# Fitting a minibinder to a Proteus acetyltransferase

A strand edge offers backbone hydrogen bonds, while a helix offers a contoured surface of side chains. This site on a GNAT family acetyltransferase from Proteus has both, with positively charged residues scattered among nonpolar ones. A binder has to cover the greasy parts while compensating any polar groups it takes away from water.

Target sequence: MKIRLATLSELHLISQIDTYAQIHSSRIDEIKTWINENSLYLVVVDTVIVAYGVFHYRFFQCGFIELIMVDENYRSQGLATKLITYFKASSKTAKIFTSTNQSNLKMKTILSRSGFVESGCVDNLDEDDTELIYYFNTLNM

Starting minibinder, 65 residues: RNAPLELDFKDDGSVIIEARPEDATPDERDPMIRVVRFVLAHNPYLTPEQRARHEALLAELEAAQ

In silico complex, binder last:
Amino acid sequence: MKIRLATLSELHLISQIDTYAQIHSSRIDEIKTWINENSLYLVVVDTVIVAYGVFHYRFFQCGFIELIMVDENYRSQGLATKLITYFKASSKTAKIFTSTNQSNLKMKTILSRSGFVESGCVDNLDEDDTELIYYFNTLNM
Amino acid sequence: RNAPLELDFKDDGSVIIEARPEDATPDERDPMIRVVRFVLAHNPYLTPEQRARHEALLAELEAAQ
């Protein structure tokens, strides 16, 4: 299993594993932008793209995990954890952030086990489901 | 452009680092150094050959600074 940056030639393959992109063409434009900015990282198993993660430095100049998308047939295999480990190890900034809905118990567990701690919240993004902000300092690795 | 850094997670638990330091910007090189140090310090599954390869890569990265 390999983790690396995507290339633009992979745009359509990446869009196929993203269930949101199958309904919303704006996601395809986002994916193209993330590839061109070197923010989109692939998980590849036996030449097959099975997940991607988006990591950028546009959260107060700090590393931010924007999105983790895992192919539905490859879920519960620790792919999200491996992407998070990759971002923790490769971040240019000591401080990194991410977010998840308060209701997302699986991602909260993954982030807590990965050494992230809660660092605030944002209301009013989803009705009755607060967005929790998580934080990790790579100097503590 | 091709990514200058790739991690290969092997079935035996070892992590192989593929890097091209000569193709990396200074901002890209610092994360490479951190990743190589992290794998050397924390991955117990490296063979002596894999460890030596990662140590040589680290020496090359540090000399380029």

All structures and binding changes here are computed from predicted interfaces, not measured.

At the start, the binder's first strand pairs with the target's through backbone hydrogen bonds, L7 to target I3 and F9 to target M1. Binder E6 and D8 lie against target K2. The binder's first helix brings P31, R34 and V35 to the target's A89 to K92 stretch, and F38 to target M141. Each mutant is built on, and compared with, the best design so far, called the template.

## The paired strand and its neighboring helix

Binding-wise, the mutant with D8Y and R34L, written here as D8->Y and R34->L, is predicted to be impaired. In the template, D8 rests against target K2 and R34 hydrogen-bonds to the backbone of target S91. Tyrosine removes a negative charge, and leucine's side chain cannot donate a hydrogen bond. Either could matter, but the mutant has no reliable pose to inspect.

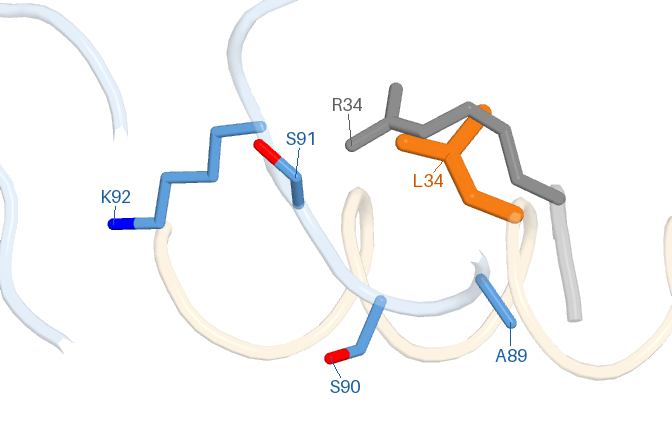
R34->L beside target A89 to K92, with the old side chain gray, the new one orange and target residues blue. These views use one predicted model apiece and draw its polar contacts as dashes; the discussion ignores those that don't recur across predictions.

With F9->L and F38->I applied, binding is expected to be reduced. The original rings lie on nonpolar side chains, F9 on target M1 and I3, and F38 on target M141. Smaller replacements may cover these less well, though the new complex is too uncertain to show it.

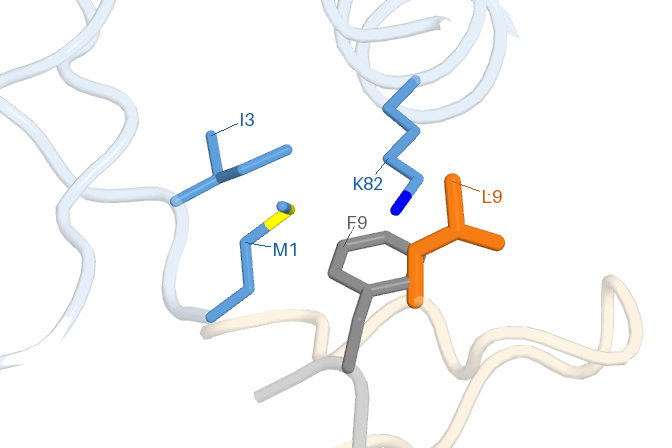
F9->L with target M1, I3 and K82.

For the E6->Q and D8->E mutant, the modelled interface binds worse. Both original acids contact target K2, and E6 forms a salt bridge with it. Glutamine gives up that charge, while glutamate lengthens position 8. Without a dependable pose, the cause stays open.

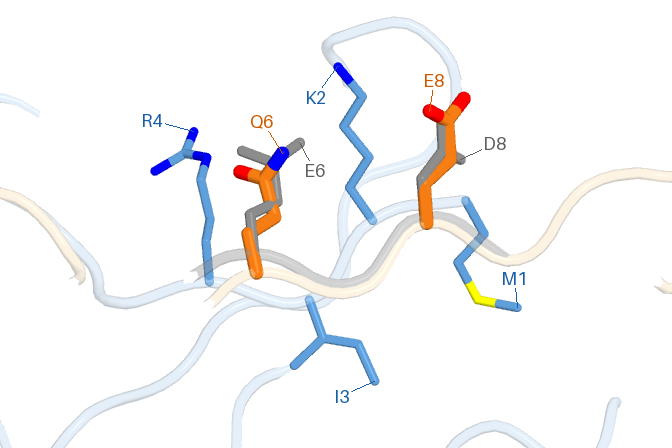
E6->Q and D8->E along target M1 to R4.

## Around target S90 and K2

If P31->T is introduced into the binder, binding is predicted to improve greatly. Proline touches target S90 and K92, whereas threonine keeps only S90. The gains come elsewhere: binder R34 adds a hydrogen bond to the backbone of target S90 and settles against S91, and binder A3 meets target R4, although F9 loses its packing on target M1. Removing proline's rigid ring may let the helix seat R34 better. This mutant becomes the template.

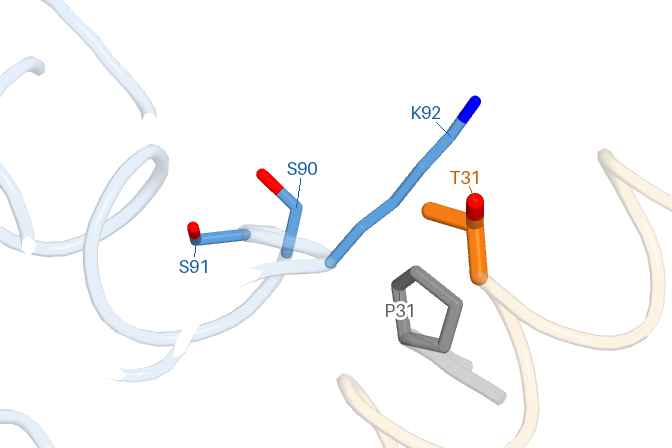
P31->T next to target S90, S91 and K92.

In predicted binding, the E6->T and V36->I mutant is improved. T6 still lies against target K2 and R4, and the salt bridge to K2 passes from E6 to E18 on the binder's second strand. Binder F9 regains its packing on target M1, while F38 and H42 lose contact with target K88 and M141, respectively. Threonine suits strands, and position 36, which has no consistent target contact before or after, could act within the binder's fold. Their contributions cannot be separated, and both join the template.

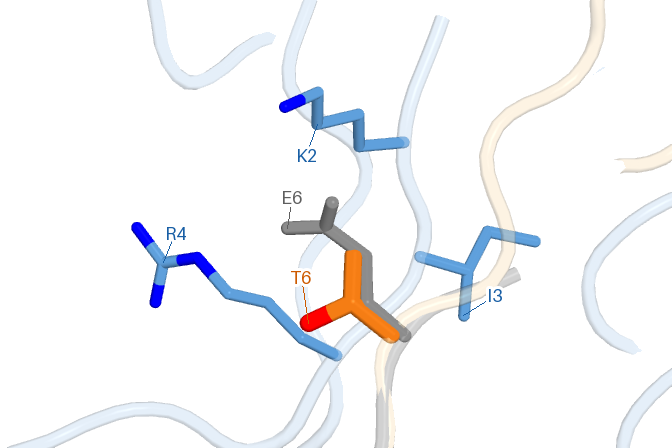
E6->T opposite target K2, I3 and R4.

With D8->G applied, modelled binding is sharply reduced. Aspartate lies against target K2, but glycine only grazes target M1. Losing a negative side chain beside lysine probably hurts, and glycine's flexibility may also loosen the strand.

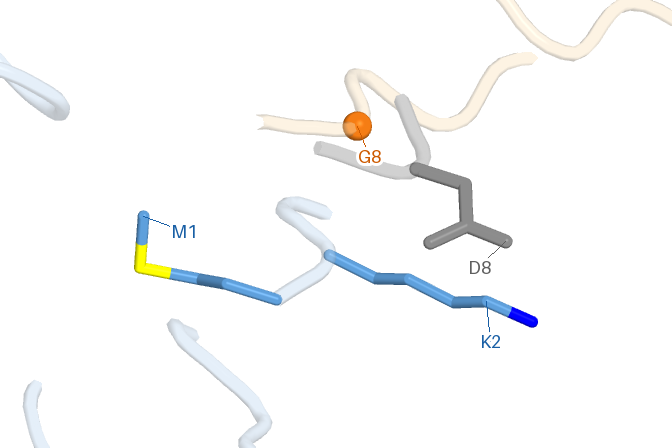
D8->G near target M1 and K2.

For the L5->M and R34->S mutant, the interface is predicted to bind far worse. Position 5 only skims the target with either residue. R34 hydrogen-bonds to the backbone of target S90 and S91 and leans on S91 and K92, all of which serine trades for a bond to the backbone of A89. That shorter reach is a plausible cause, though the mutations are not isolated. Binder A3 also leaves target R4, while H42 regains target M141.

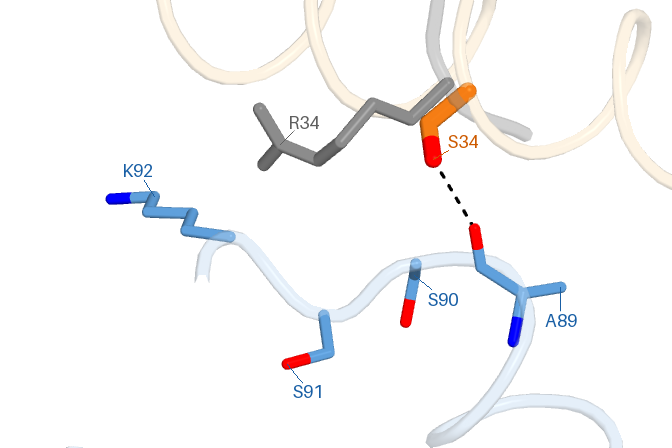
R34->S beside target A89 to K92.

## The strand's nonpolar face

If L7->P is introduced, binding is expected to weaken greatly. Leucine pairs its backbone with target I3 and sets its side chain against target Y86. The mutant cannot be placed with confidence, but proline lacks a backbone NH and fits strands poorly, so disrupted pairing is a reasonable inference.

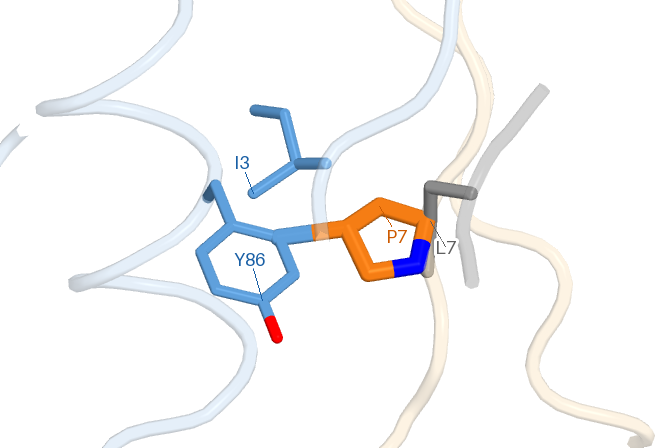
L7->P with target I3 and Y86.

Binding-wise, the F9->L and E18->L mutant is computed to be severely impaired. In the template, F9 nestles among target M1, I3 and K82, and E18 supplies the salt bridge to target K2. The mutant removes both ring and charge, and yields no trustworthy pose. Both mutants containing F9->L fare worse, but each carries another mutation.

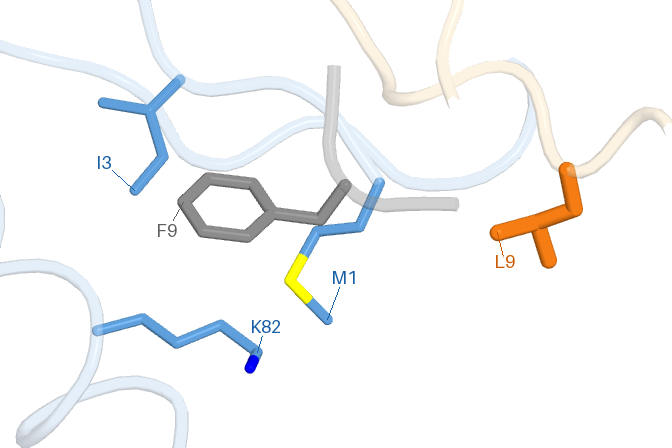
F9->L laid onto the template's pose, with target M1, I3 and K82.

## The rim of the interface

With H42->N applied, predicted binding is greatly reduced. Both histidine and asparagine merely brush target M141. Elsewhere, binder A3 and T31 lose their contacts with target R4 and S90, while binder F9 and E18 gain packing on target Y86 and K2. The local contact does not explain so large a drop.

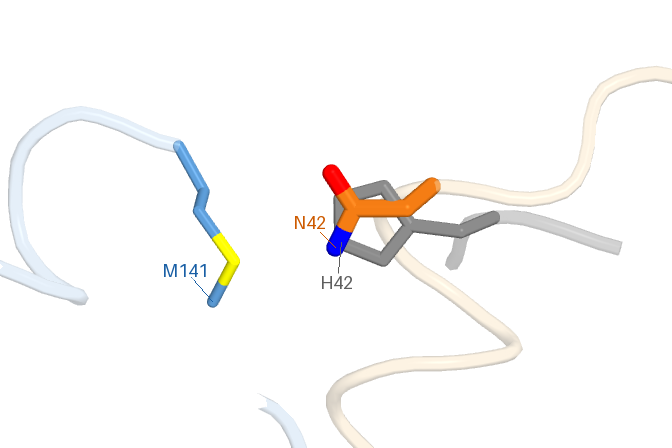
H42->N near target M141.

For the R1->V mutant, the computed interface binds much worse. Arginine makes a glancing contact with target T7, and valine makes no lasting one. Binder F38 and H42 even gain contact with target K88 and M141, so the contacts leave this result unexplained.

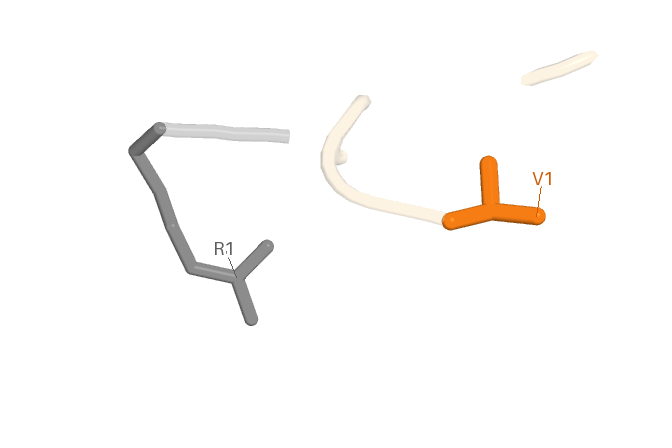
R1->V with the old binder laid onto the new pose and no target residue close enough to draw.

## Helix against helix

If V35->N is introduced, binding is predicted to weaken sharply. Valine sits against target S90. Asparagine is similar in size, but its amide needs hydrogen-bond partners that a close-packed spot may not supply. No reliable pose is available to check this.

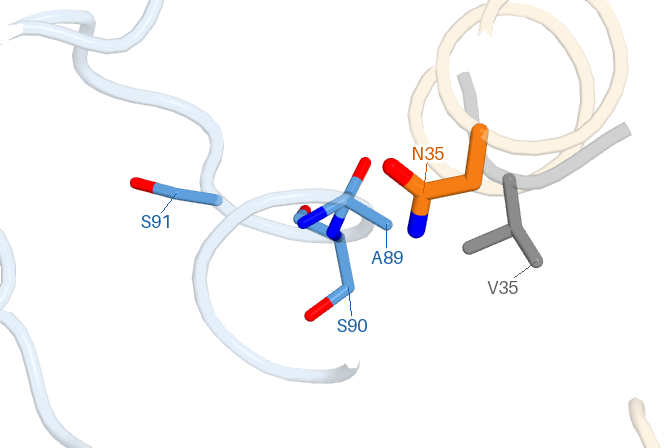
V35->N laid onto the template's pose, with target A89, S90 and S91.

In modelled binding, the V35->R mutant is heavily impaired. A long, charged side chain replaces valine's compact contact with target S90, and the binder's placement is again uncertain. Together with asparagine, this suggests a position suited to something small and nonpolar.

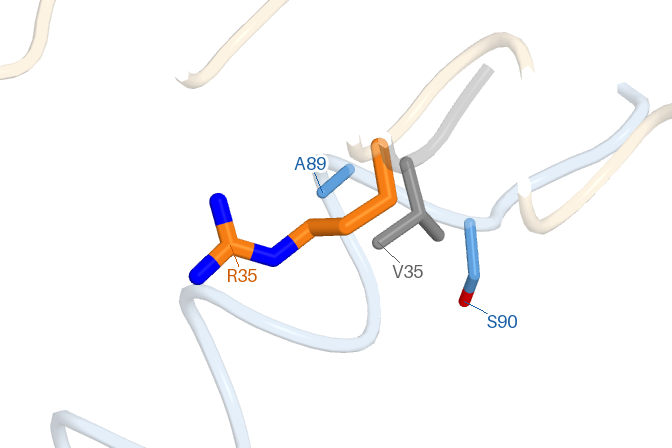
V35->R laid onto the template's pose, with target A89 and S90.

With D27->E and F38->Y applied, binding is expected to be reduced. E27 turns a faint contact with target K92 into a salt bridge, and Y38 keeps phenylalanine's contacts with target T85, A89 and M141. These contacts do not account for the decline. Tyrosine's hydroxyl may be costly to bury, and exposed salt bridges often contribute little, but neither mutation is tested alone.

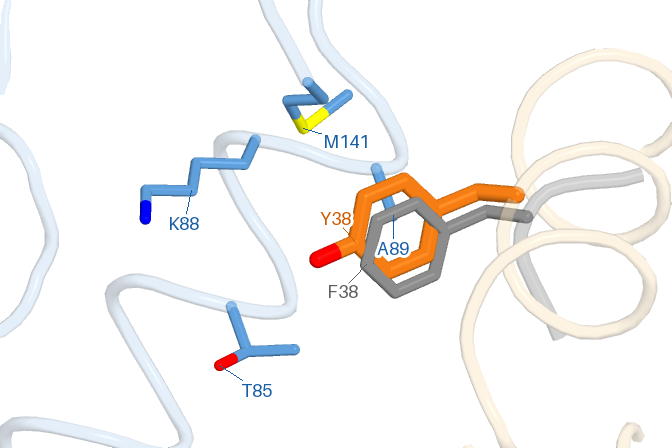
F38->Y among target T85, K88, A89 and M141.

For the F38->L mutant, the predicted interface binds far worse. Phenylalanine spans target T85, A89 and M141, whereas leucine reaches only A89. Binder R34 also loses its packing on target S91. Being hydrophobic is apparently not enough here, and the breadth of the ring seems to matter.

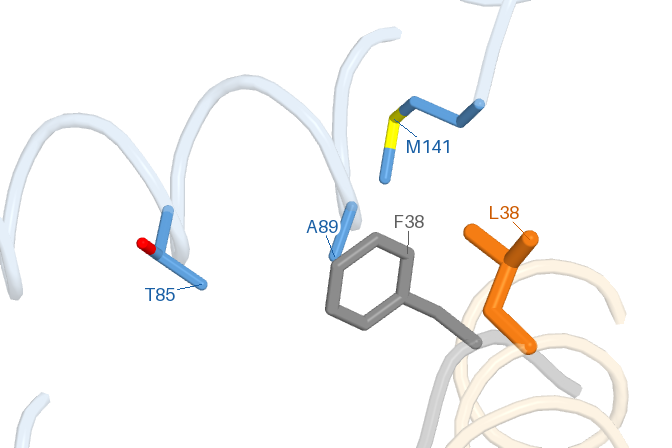
F38->L with target T85, A89 and M141.

## The target's S91 loop and strand edge

If R34->Y is introduced, modelled binding weakens greatly. Arginine's hydrogen bonds to the backbone of target S90 and S91 give way to light touches along A89 to K92. Tyrosine can donate a hydrogen bond, but its rigid ring probably cannot aim the hydroxyl where arginine's flexible chain reaches.

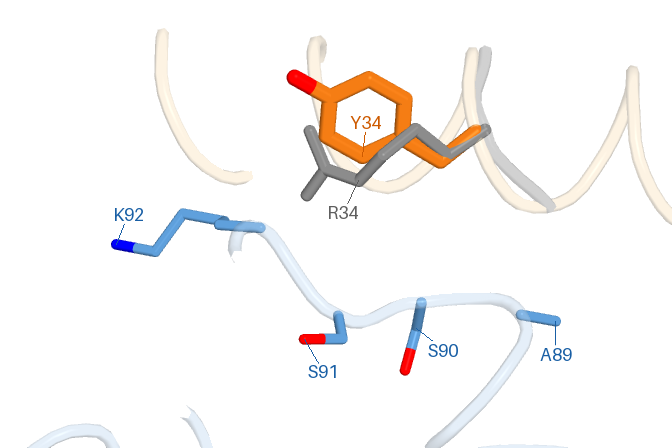
R34->Y beside target A89 to K92.

Binding-wise, the A3->L and L7->K mutant is predicted to be strongly impaired. In the template, A3 touches target R4 and L7 lies on target Y86. Lysine could keep the backbone pairing with target I3, but it brings charge to a nonpolar contact, while leucine at position 3 might crowd R4. With no dependable pose, both explanations remain tentative.

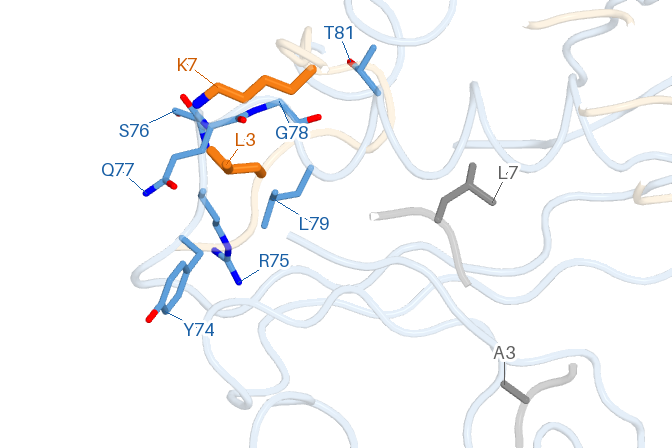
A3->L and L7->K laid onto the template's pose, with target Y74 to L79 and T81.

With R34->I applied, computed binding is greatly reduced. Isoleucine rests against target S90 and K92 but cannot replace arginine's hydrogen bonds. Binder T31 also loses target S90, and F38 loses target T85. Packing alone appears to be a poor substitute for bonding to this stretch of backbone.

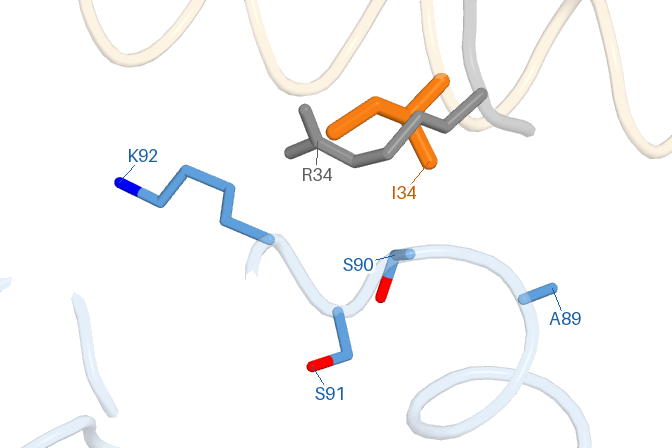
R34->I beside target A89 to K92.

## The interface as a whole

The best design carries P31->T, E6->T and V36->I. It has a confidently modelled interface and is predicted to bind far better than the starting design.

Final sequence: RNAPLTLDFKDDGSVIIEARPEDATPDERDTMIRVIRFVLAHNPYLTPEQRARHEALLAELEAAQ

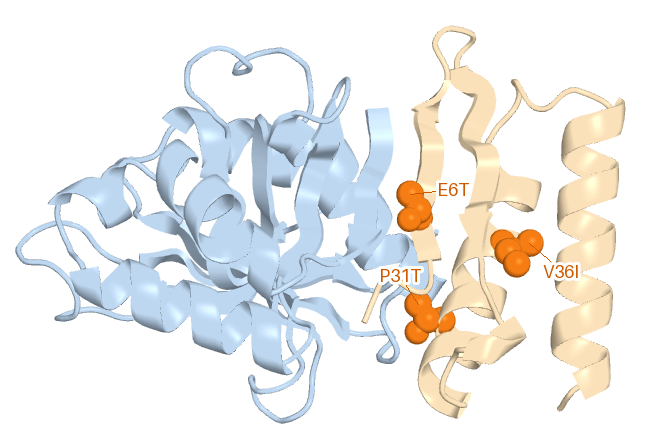
The final complex, with the target pale blue, the binder pale orange and side chains that differ from the start as orange spheres.

Along the target's strand edge, the predictions favor a regular binder strand whose backbone pairs with target M1 and I3. One face carries hydrophobic side chains, L7 against target Y86 and F9 against target M1, I3 and K82. The other meets target K2 with threonine at position 6 and aspartate at 8, supported by glutamate at 18. Proline at 7 and glycine at 8 are best avoided.

On the binder's helix, the predictions favor threonine over proline at 31, a compact nonpolar residue at 35, and a phenylalanine at 38 broad enough to span target T85, A89 and M141. Position 34 appears to need a long, flexible hydrogen-bond donor, with arginine reaching the backbone of target S90 and S91. They disfavor tyrosine or isoleucine there, polar or charged residues at 35, and a smaller side chain at 38. At the rim, they prefer binder R1 and H42 to the replacements tried, for reasons the contacts do not reveal.